The starting design is an 87-residue minibinder that rests two helices against its target, a PAS domain-containing protein from an Acidobacteriota bacterium. Every structure and outcome here is computed, with nothing measured at the bench.

Starting design: PIVDEFEEFLRRRGIDPDGVDTPDELVRAVADFVEDYQRRHPLEQYQPIDLITETIRQFLERHGIDLDAVEQMLLVARVLRELRRRQ

Target: MMPSPSYVAREQERPENYRRFLFSAVPMWIFDRKTLEILEVNDAATETYGYSRTEFLKMTILDFRPSEDIPKVLQSALGAPGSRPSEPVWRHQKKDGTVFPAKVVSWELTFDGHQAALVLAEAVRAASAQNWPGT

Predicted starting complex, target first:
Amino acid sequence: MMPSPSYVAREQERPENYRRFLFSAVPMWIFDRKTLEILEVNDAATETYGYSRTEFLKMTILDFRPSEDIPKVLQSALGAPGSRPSEPVWRHQKKDGTVFPAKVVSWELTFDGHQAALVLAEAVRAASAQNWPGT
Amino acid sequence: PIVDEFEEFLRRRGIDPDGVDTPDELVRAVADFVEDYQRRHPLEQYQPIDLITETIRQFLERHGIDLDAVEQMLLVARVLRELRRRQ
């Protein structure tokens, strides 16, 4: 009954969970922890950020951030994997240029042979937009 | 840890933490706890997603419940939706 050290989510082994991921109302994506490339994305993320699935799959997790924030995002992405302490409120940027405060939580997993992270993101109400990273 | 507060919350409501053994029950219990926590800390700056996530992670670990990353994330998403529905 002890859990494996790494929880493996495999599309072929748990197709119901993959379908639930795709149609969840909360933006989600999976990215490769070594290359930062987006490996998978759900419908809520494409709707919220304005990138199509095809566009997301050509992107990295750095591509929906103001360029000023990229060094901080990179430092965070290269940190310890898995159940790390909470991250700051980030500035996320939609395809249309809209910047909004977002909070993410993540889980480490193996996805199609990649060392990956599964991310859930939520637009949040910042106490003040002026306190966003990079201001 | 936050799971101690969550389990104390359950016990005050007459709920044995060991008896919370389905996803539906856990989602409702965590949503109730988050609402209670928010009432008790109206000025505290934190994000509900952090409270939800840490409560679920710690509860699953304490009770030896083996869920993969997708399953854990889906529980978090369900709590977020439930809290939004209550508003």
């Amino acid at each position: 009954m002890m859990p494996s050290p790494s929880y493996v989510a495999r599309e072929q082994e748990r197709p119901e969970n993959y379908r639930r991921f795709l149609f969840s109302a909360v933006p989600m994506w999976i990215f490769d922890r070594k290359t930062l490339e987006i490996l998978e994305v759900n419908d809520a993320a494409t709707e919220t950020y304005g990138y199509s699935r095809t566009e997301f799959l050509k992107m990295t997790i750095l591509d929906f951030r103001p360029s000023e924030d990229i060094p901080k995002v990179l430092q965070s992405a290269l940190g310890a994997p898995g159940s790390r302490p909470s991250e700051p409120v980030w500035r996320h940027q939609k395809k249309d240029g809209t910047v909004f405060p977002a909070k993410v939580v993540s889980w480490e997993l193996t996805f199609d042979g990649h060392q990956a992270a599964l991310v859930l993101a939520e637009a949040v109400r910042a106490a003040s937009a002026q306190n966003w990273p990079g201001t | 840890p936050i799971v101690d507060e969550f389990e104390e919350f359950l016990r005050r409501r007459g709920i044995d933490p060991d008896g919370v053994d389905t996803p539906d029950e856990l989602v409702r219990a965590v949503a109730d706890f988050v609402e209670d926590y928010q009432r008790r800390h109206p000025l505290e700056q934190y994000q509900p997603i952090d409270l939800i996530t840490e409560t679920i992670r710690q509860f699953l670990e304490r009770h030896g419940i083996d869920l993969d990353a997708v399953e854990q994330m889906l529980l978090v998403a369900r709590v977020l939706r439930e809290l939004r529905r209550r508003q």

From binder helix 3, Asp50 forms a salt bridge with the target's Lys103, while Ile49 and Thr53 lie against the same strand. Helix 4 covers the target's hydrophobic Val26, Trp107, Leu118 and Leu120. Each variant is made from, and compared with, the best design so far, called the reference.

Q: How does the D50Q, V70H variant bind compared with the reference?

A: It is predicted to bind far more weakly. Gln50 gives up the charge that pairs with target Lys103, and His70 puts a polar ring where valine meets target Ala9, Asn17 and Leu118. No reliable pose emerges, and either mutation could be responsible.

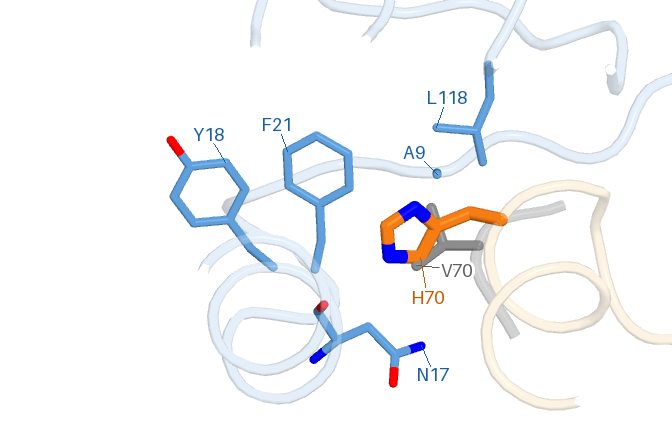
V70H, laid onto the earlier pose, with the old side chain gray, the new one orange and target residues, including Asn17 and Leu118, blue. Each close-up shows one of several predicted models, with close polar atoms joined by dashes; the text follows the consensus of the predictions, so the two can differ.

Q: Would R57L with L80H compromise the binder's hold?

A: Yes, severely, the prediction suggests. In the reference, Arg57 lies against target Trp107 and hydrogen-bonds to the Ser106 backbone, a bond leucine's side chain cannot make. Leu80 touches target Glu122. The variant cannot be placed with confidence, so the cause stays open.

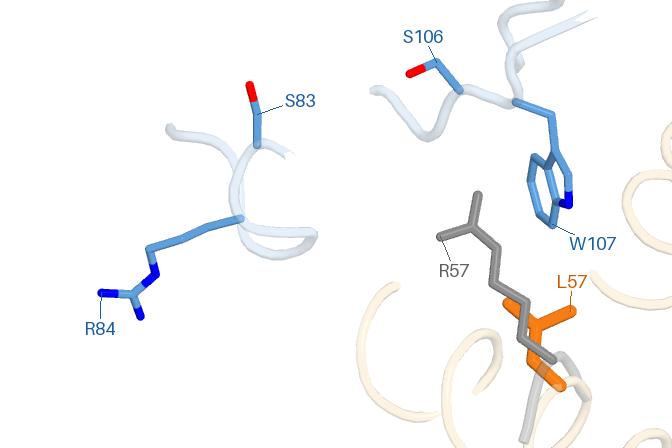
R57L beside target Ser106 and Trp107.

Q: Does binding get better or worse with D68A and Q72D?

A: Much worse, as modelled. Ala68 loses the salt bridge to target Arg14, and Asp72 still touches target Trp107 but no longer hydrogen-bonds to it. The pose shifts, also separating binder Glu71 from Arg14 and binder Gln47 from target Val124.

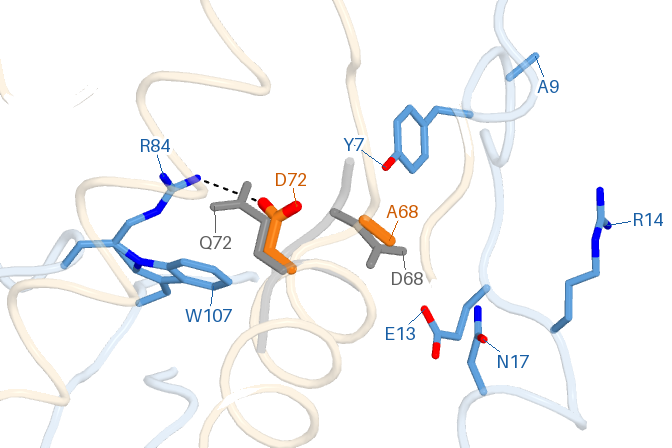
D68A and Q72D with target Arg14 and Trp107.

Q: How does the V70L variant compare with the reference?

A: It is predicted to bind more tightly. In a shifted pose, leucine keeps valine's contacts with target Asn17 and Leu118 and trades Ala9 for Phe21. The longer hydrophobic side chain plausibly reaches that aromatic ring more easily. V70L is carried forward.

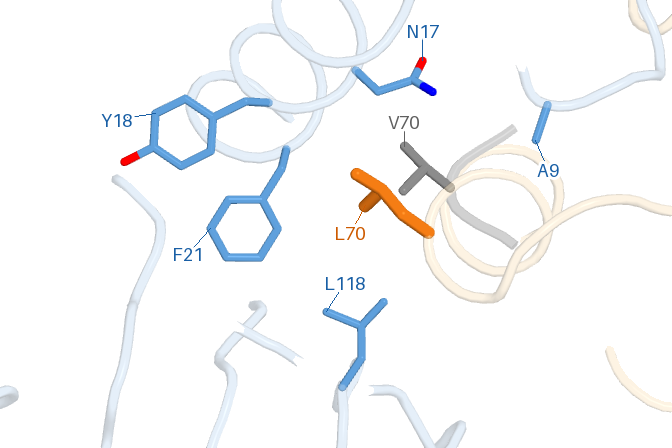
V70L among target Asn17, Phe21 and Leu118.

Q: Would Q72I with M73A loosen the hold?

A: Unlikely; the modelled hold tightens. Ile72 stays against target Trp107 without glutamine's hydrogen bond. Ala73 keeps target Trp107 and Leu118 but lacks methionine's reach to Met28 and Leu120, and binder Thr53 leaves Trp107. A compact, nonpolar surface may suit the tryptophan, though neither mutation can be credited alone. Both join the reference.

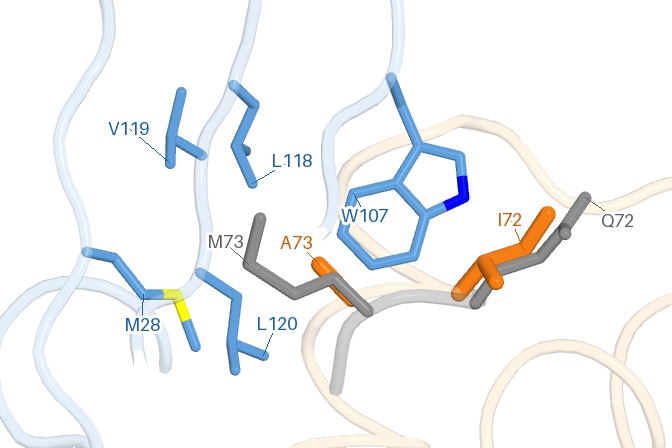
Q72I and M73A near target Met28, Trp107 and Leu118.

Q: Is binding better or worse with Q47E?

A: Neither, by prediction. Like glutamine, glutamate rests against target Lys103 and Val124. It adds a hydrogen bond to target Ser128, which may merely replace one with water. The reference keeps Gln47.

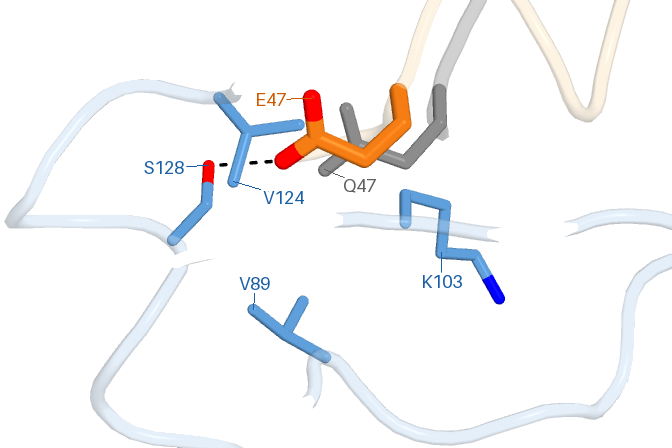
Q47E with target Lys103, Val124 and Ser128.

Q: How well does the A77Y variant bind?

A: Far more weakly than the reference, as computed. Alanine touches target Val26; tyrosine also reaches Ser24 and Ala25, hydrogen-bonding to the latter's backbone. However, binder Ile49 loses target Leu120, and binder Leu80 loses Val26. The ring seems to disturb the surrounding fit, despite a new contact between binder Leu67 and target Tyr7.

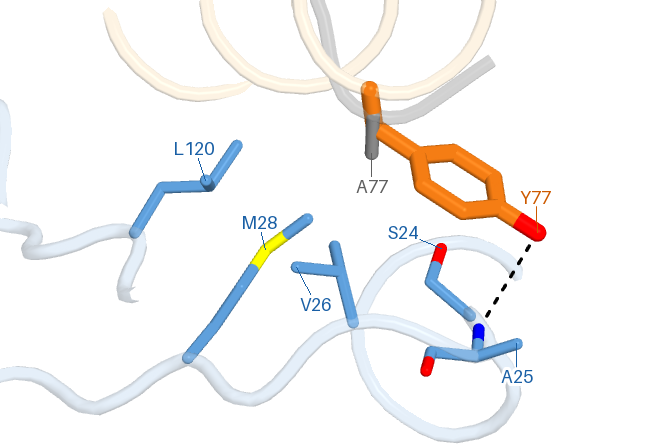
A77Y beside target Ser24, Ala25 and Val26.

Q: Would R84H weaken the binder's grip?

A: Probably not; the predicted grip stays about the same. A salt bridge with target Glu122 becomes a hydrogen bond, suggesting that either polar contact serves here. Arg84 stays.

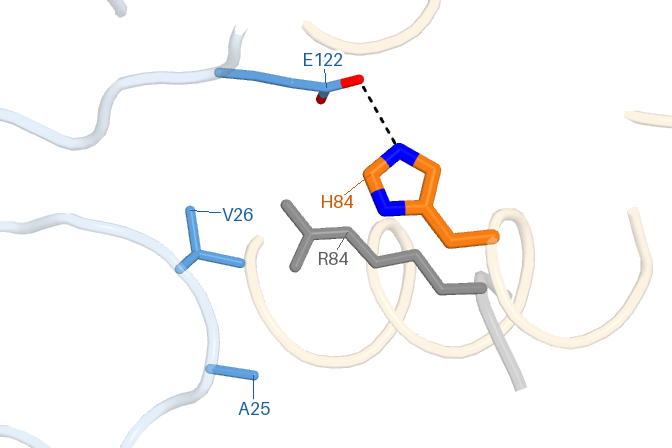
R84H near target Glu122.

Q: Does binding strengthen or weaken with I65N and A77F?

A: It weakens greatly, by prediction, and no dependable pose is found. Ile65 sits in a binder loop without steady target contact, while Phe77 adds bulk where alanine meets target Val26. Crowding would echo A77Y, but the loop mutation may also contribute.

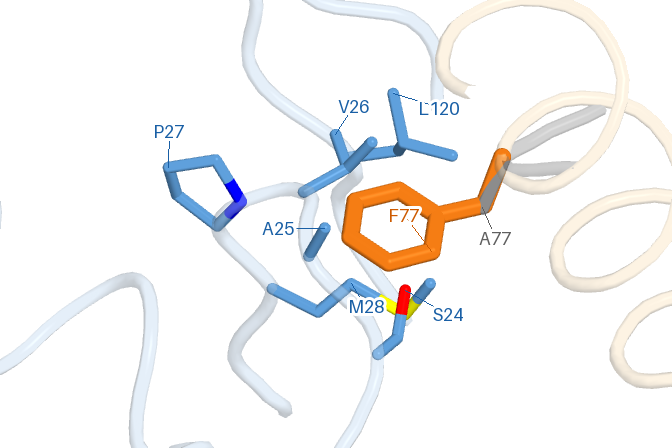
A77F, laid onto the earlier pose, near target Ala25 and Val26.

Q: How does the T53F, L70V variant measure up?

A: It is expected to bind far more weakly than the reference. Phe53 keeps threonine's contact with target Val105 and adds Trp107, but the pose moves. Val70 loses target Phe21 and only grazes Tyr7, Asn17 and Leu118. Undoing V70L probably contributes, although its share is unknown.

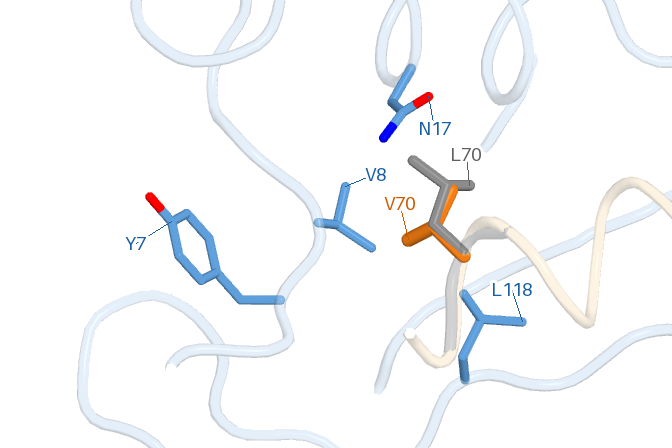
L70V, with the old binder laid onto the new pose, near target Tyr7, Asn17 and Leu118.

Q: Would T22L compromise the hold?

A: Unlikely; the computed hold is about the same. Neither threonine nor leucine at this binder loop position touches the target consistently, and the mutation is not kept.

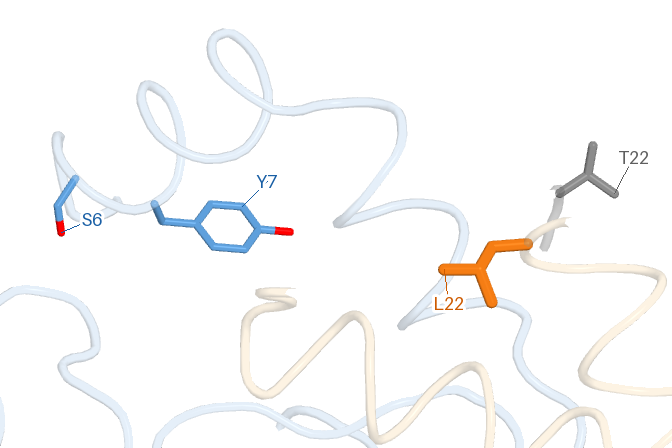
T22L with target Ser6 and Tyr7.

Q: Does binding improve or decline with D50P and L74K?

A: It is predicted to decline sharply, with no trustworthy pose. Proline cannot pair with target Lys103 as aspartate does, and may distort helix 3. Lys74 brings positive charge where leucine lies against target Asn17 and Arg20, and the arginine could repel it. These effects cannot be separated.

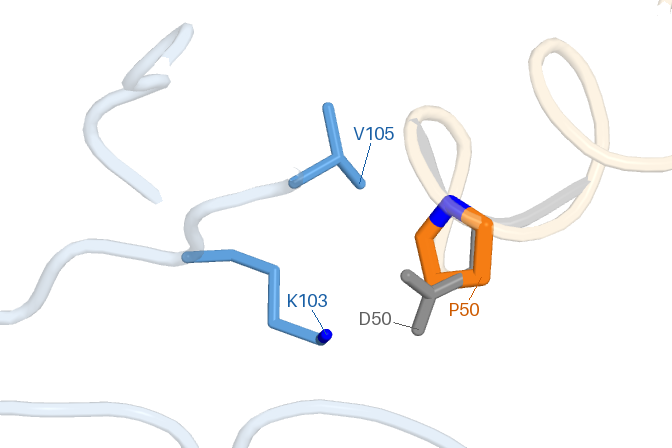
D50P, laid onto the earlier pose, beside target Lys103 and Val105.

Q: How does the A77W variant bind relative to the reference?

A: Far more weakly, as modelled. Tryptophan extends beyond target Val26 to Ser24 and Ala25, while binder Ile49 and Leu80 lose target Leu120 and Val26, respectively. Tyrosine causes the same losses, which suggests there is too little room for a ring.

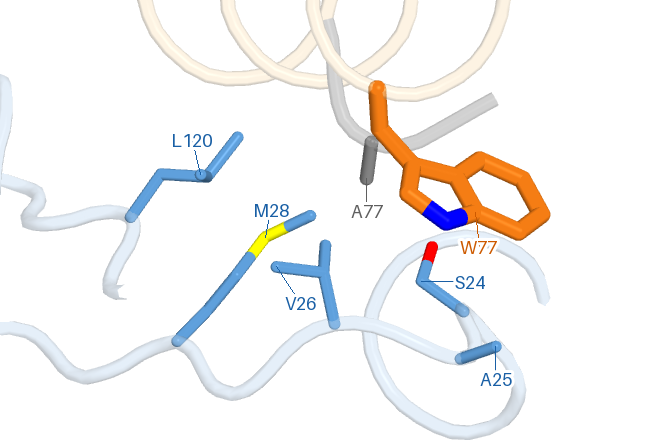
A77W with target Ser24, Ala25 and Val26.

Q: Would P48L loosen the binder's grip?

A: Unlikely; the grip is predicted to tighten. Neither residue contacts the target steadily, but the pose shifts. Binder Gln45 now meets target Val124 and Arg125 and hydrogen-bonds to the latter's backbone, while binder Ile49 leaves target Val105 and Leu120. Removing a rigid proline may let helix 3 settle differently. P48L is carried forward.

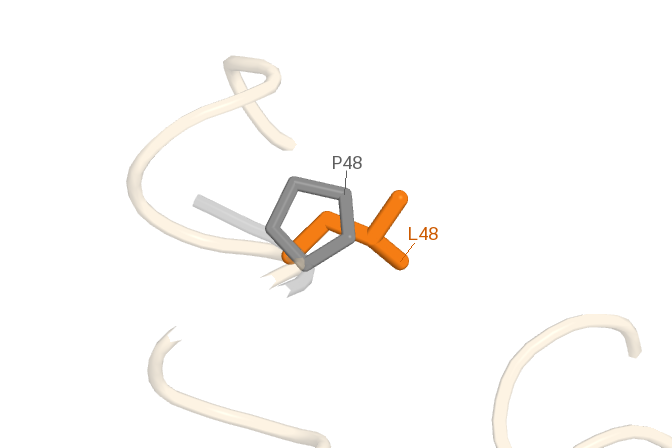
P48L, with no target residue close enough to be drawn.

Q: Is binding better or worse with D50Y?

A: Much worse, as computed. Tyrosine touches target Arg84, Pro85, Glu87, Lys103 and Val105 and hydrogen-bonds to the Val104 backbone, but the Lys103 salt bridge is gone. Binder Ile49 regains Val105, while binder Gln45 and Tyr46 lose packing against target Arg125 and Pro88. The added surface apparently cannot make up for these losses.

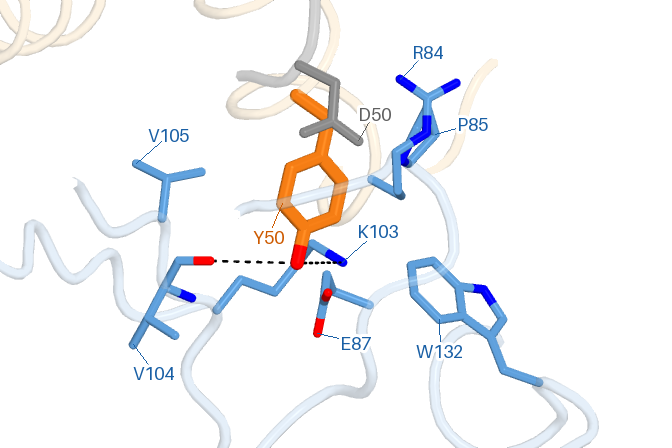
D50Y among target Glu87, Lys103, Val104 and Val105.

Q: How does the V20I variant compare?

A: It is predicted to bind much as the reference does. This binder loop residue makes no lasting target contact with or without the extra carbon, and Val20 stays.

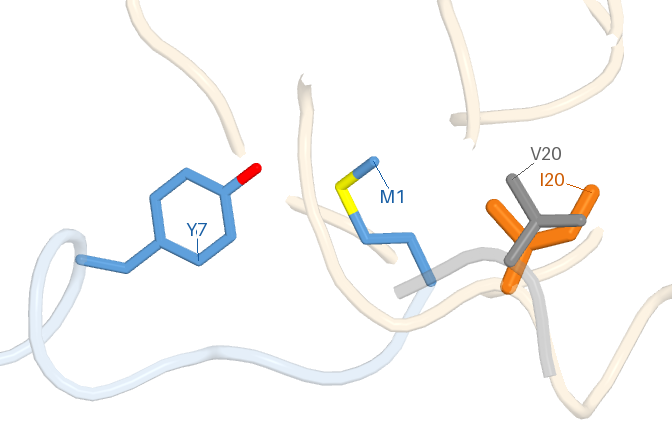
V20I with target Met1 and Tyr7.

Q: Would P23E compromise the hold?

A: Unlikely; the modelled hold is about unchanged. Proline, in binder helix 2, has no steady target contact, whereas glutamate forms a salt bridge with target Arg20. Binder Arg78 also ends up near Arg20, so repulsion may offset the gain. The mutation is not kept.

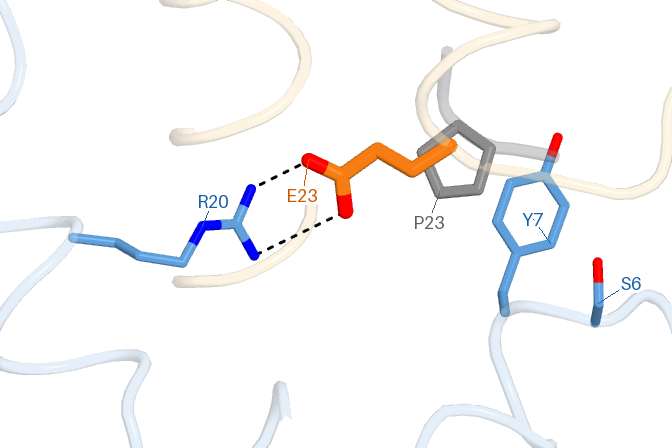
P23E near target Tyr7 and Arg20.

The best design carries P48L, V70L, Q72I and M73A. It is predicted to bind far better than the start, with a confidently modelled interface.

Final design: PIVDEFEEFLRRRGIDPDGVDTPDELVRAVADFVEDYQRRHPLEQYQLIDLITETIRQFLERHGIDLDALEIALLVARVLRELRRRQ

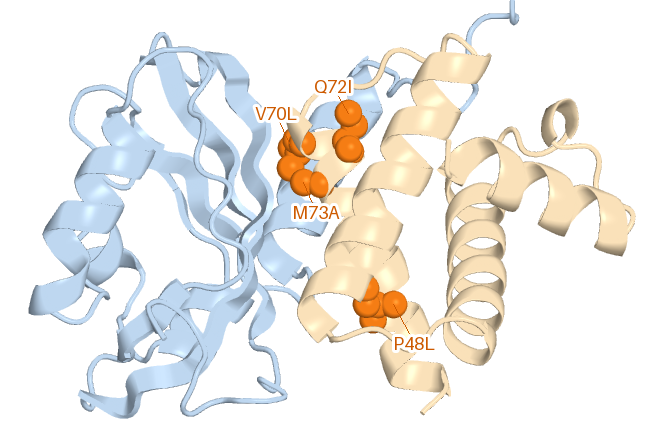
The final complex, with the target pale blue, the binder pale orange and side chains that differ from the start as orange spheres.

For this target, the predictions favor a compact, nonpolar face on binder helix 4: Leu70 reaching target Phe21 and Leu118, Ile72 and Ala73 together against target Trp107, and a small Ala77 at target Val26. Binder Ala69, Leu74 and Val76 complete that face, and either arginine or histidine at position 84 can partner target Glu122.

On helix 3, they favor an acidic Asp50 opposite target Lys103 and leucine over proline at position 48, with binder Gln45 and Tyr46 engaging the target's loops and binder Ile49 and Thr53 its strands. They argue against aromatic side chains at position 77 and against giving up Asp50. At both sites, a larger residue can touch more of the target and still leave predicted binding much weaker.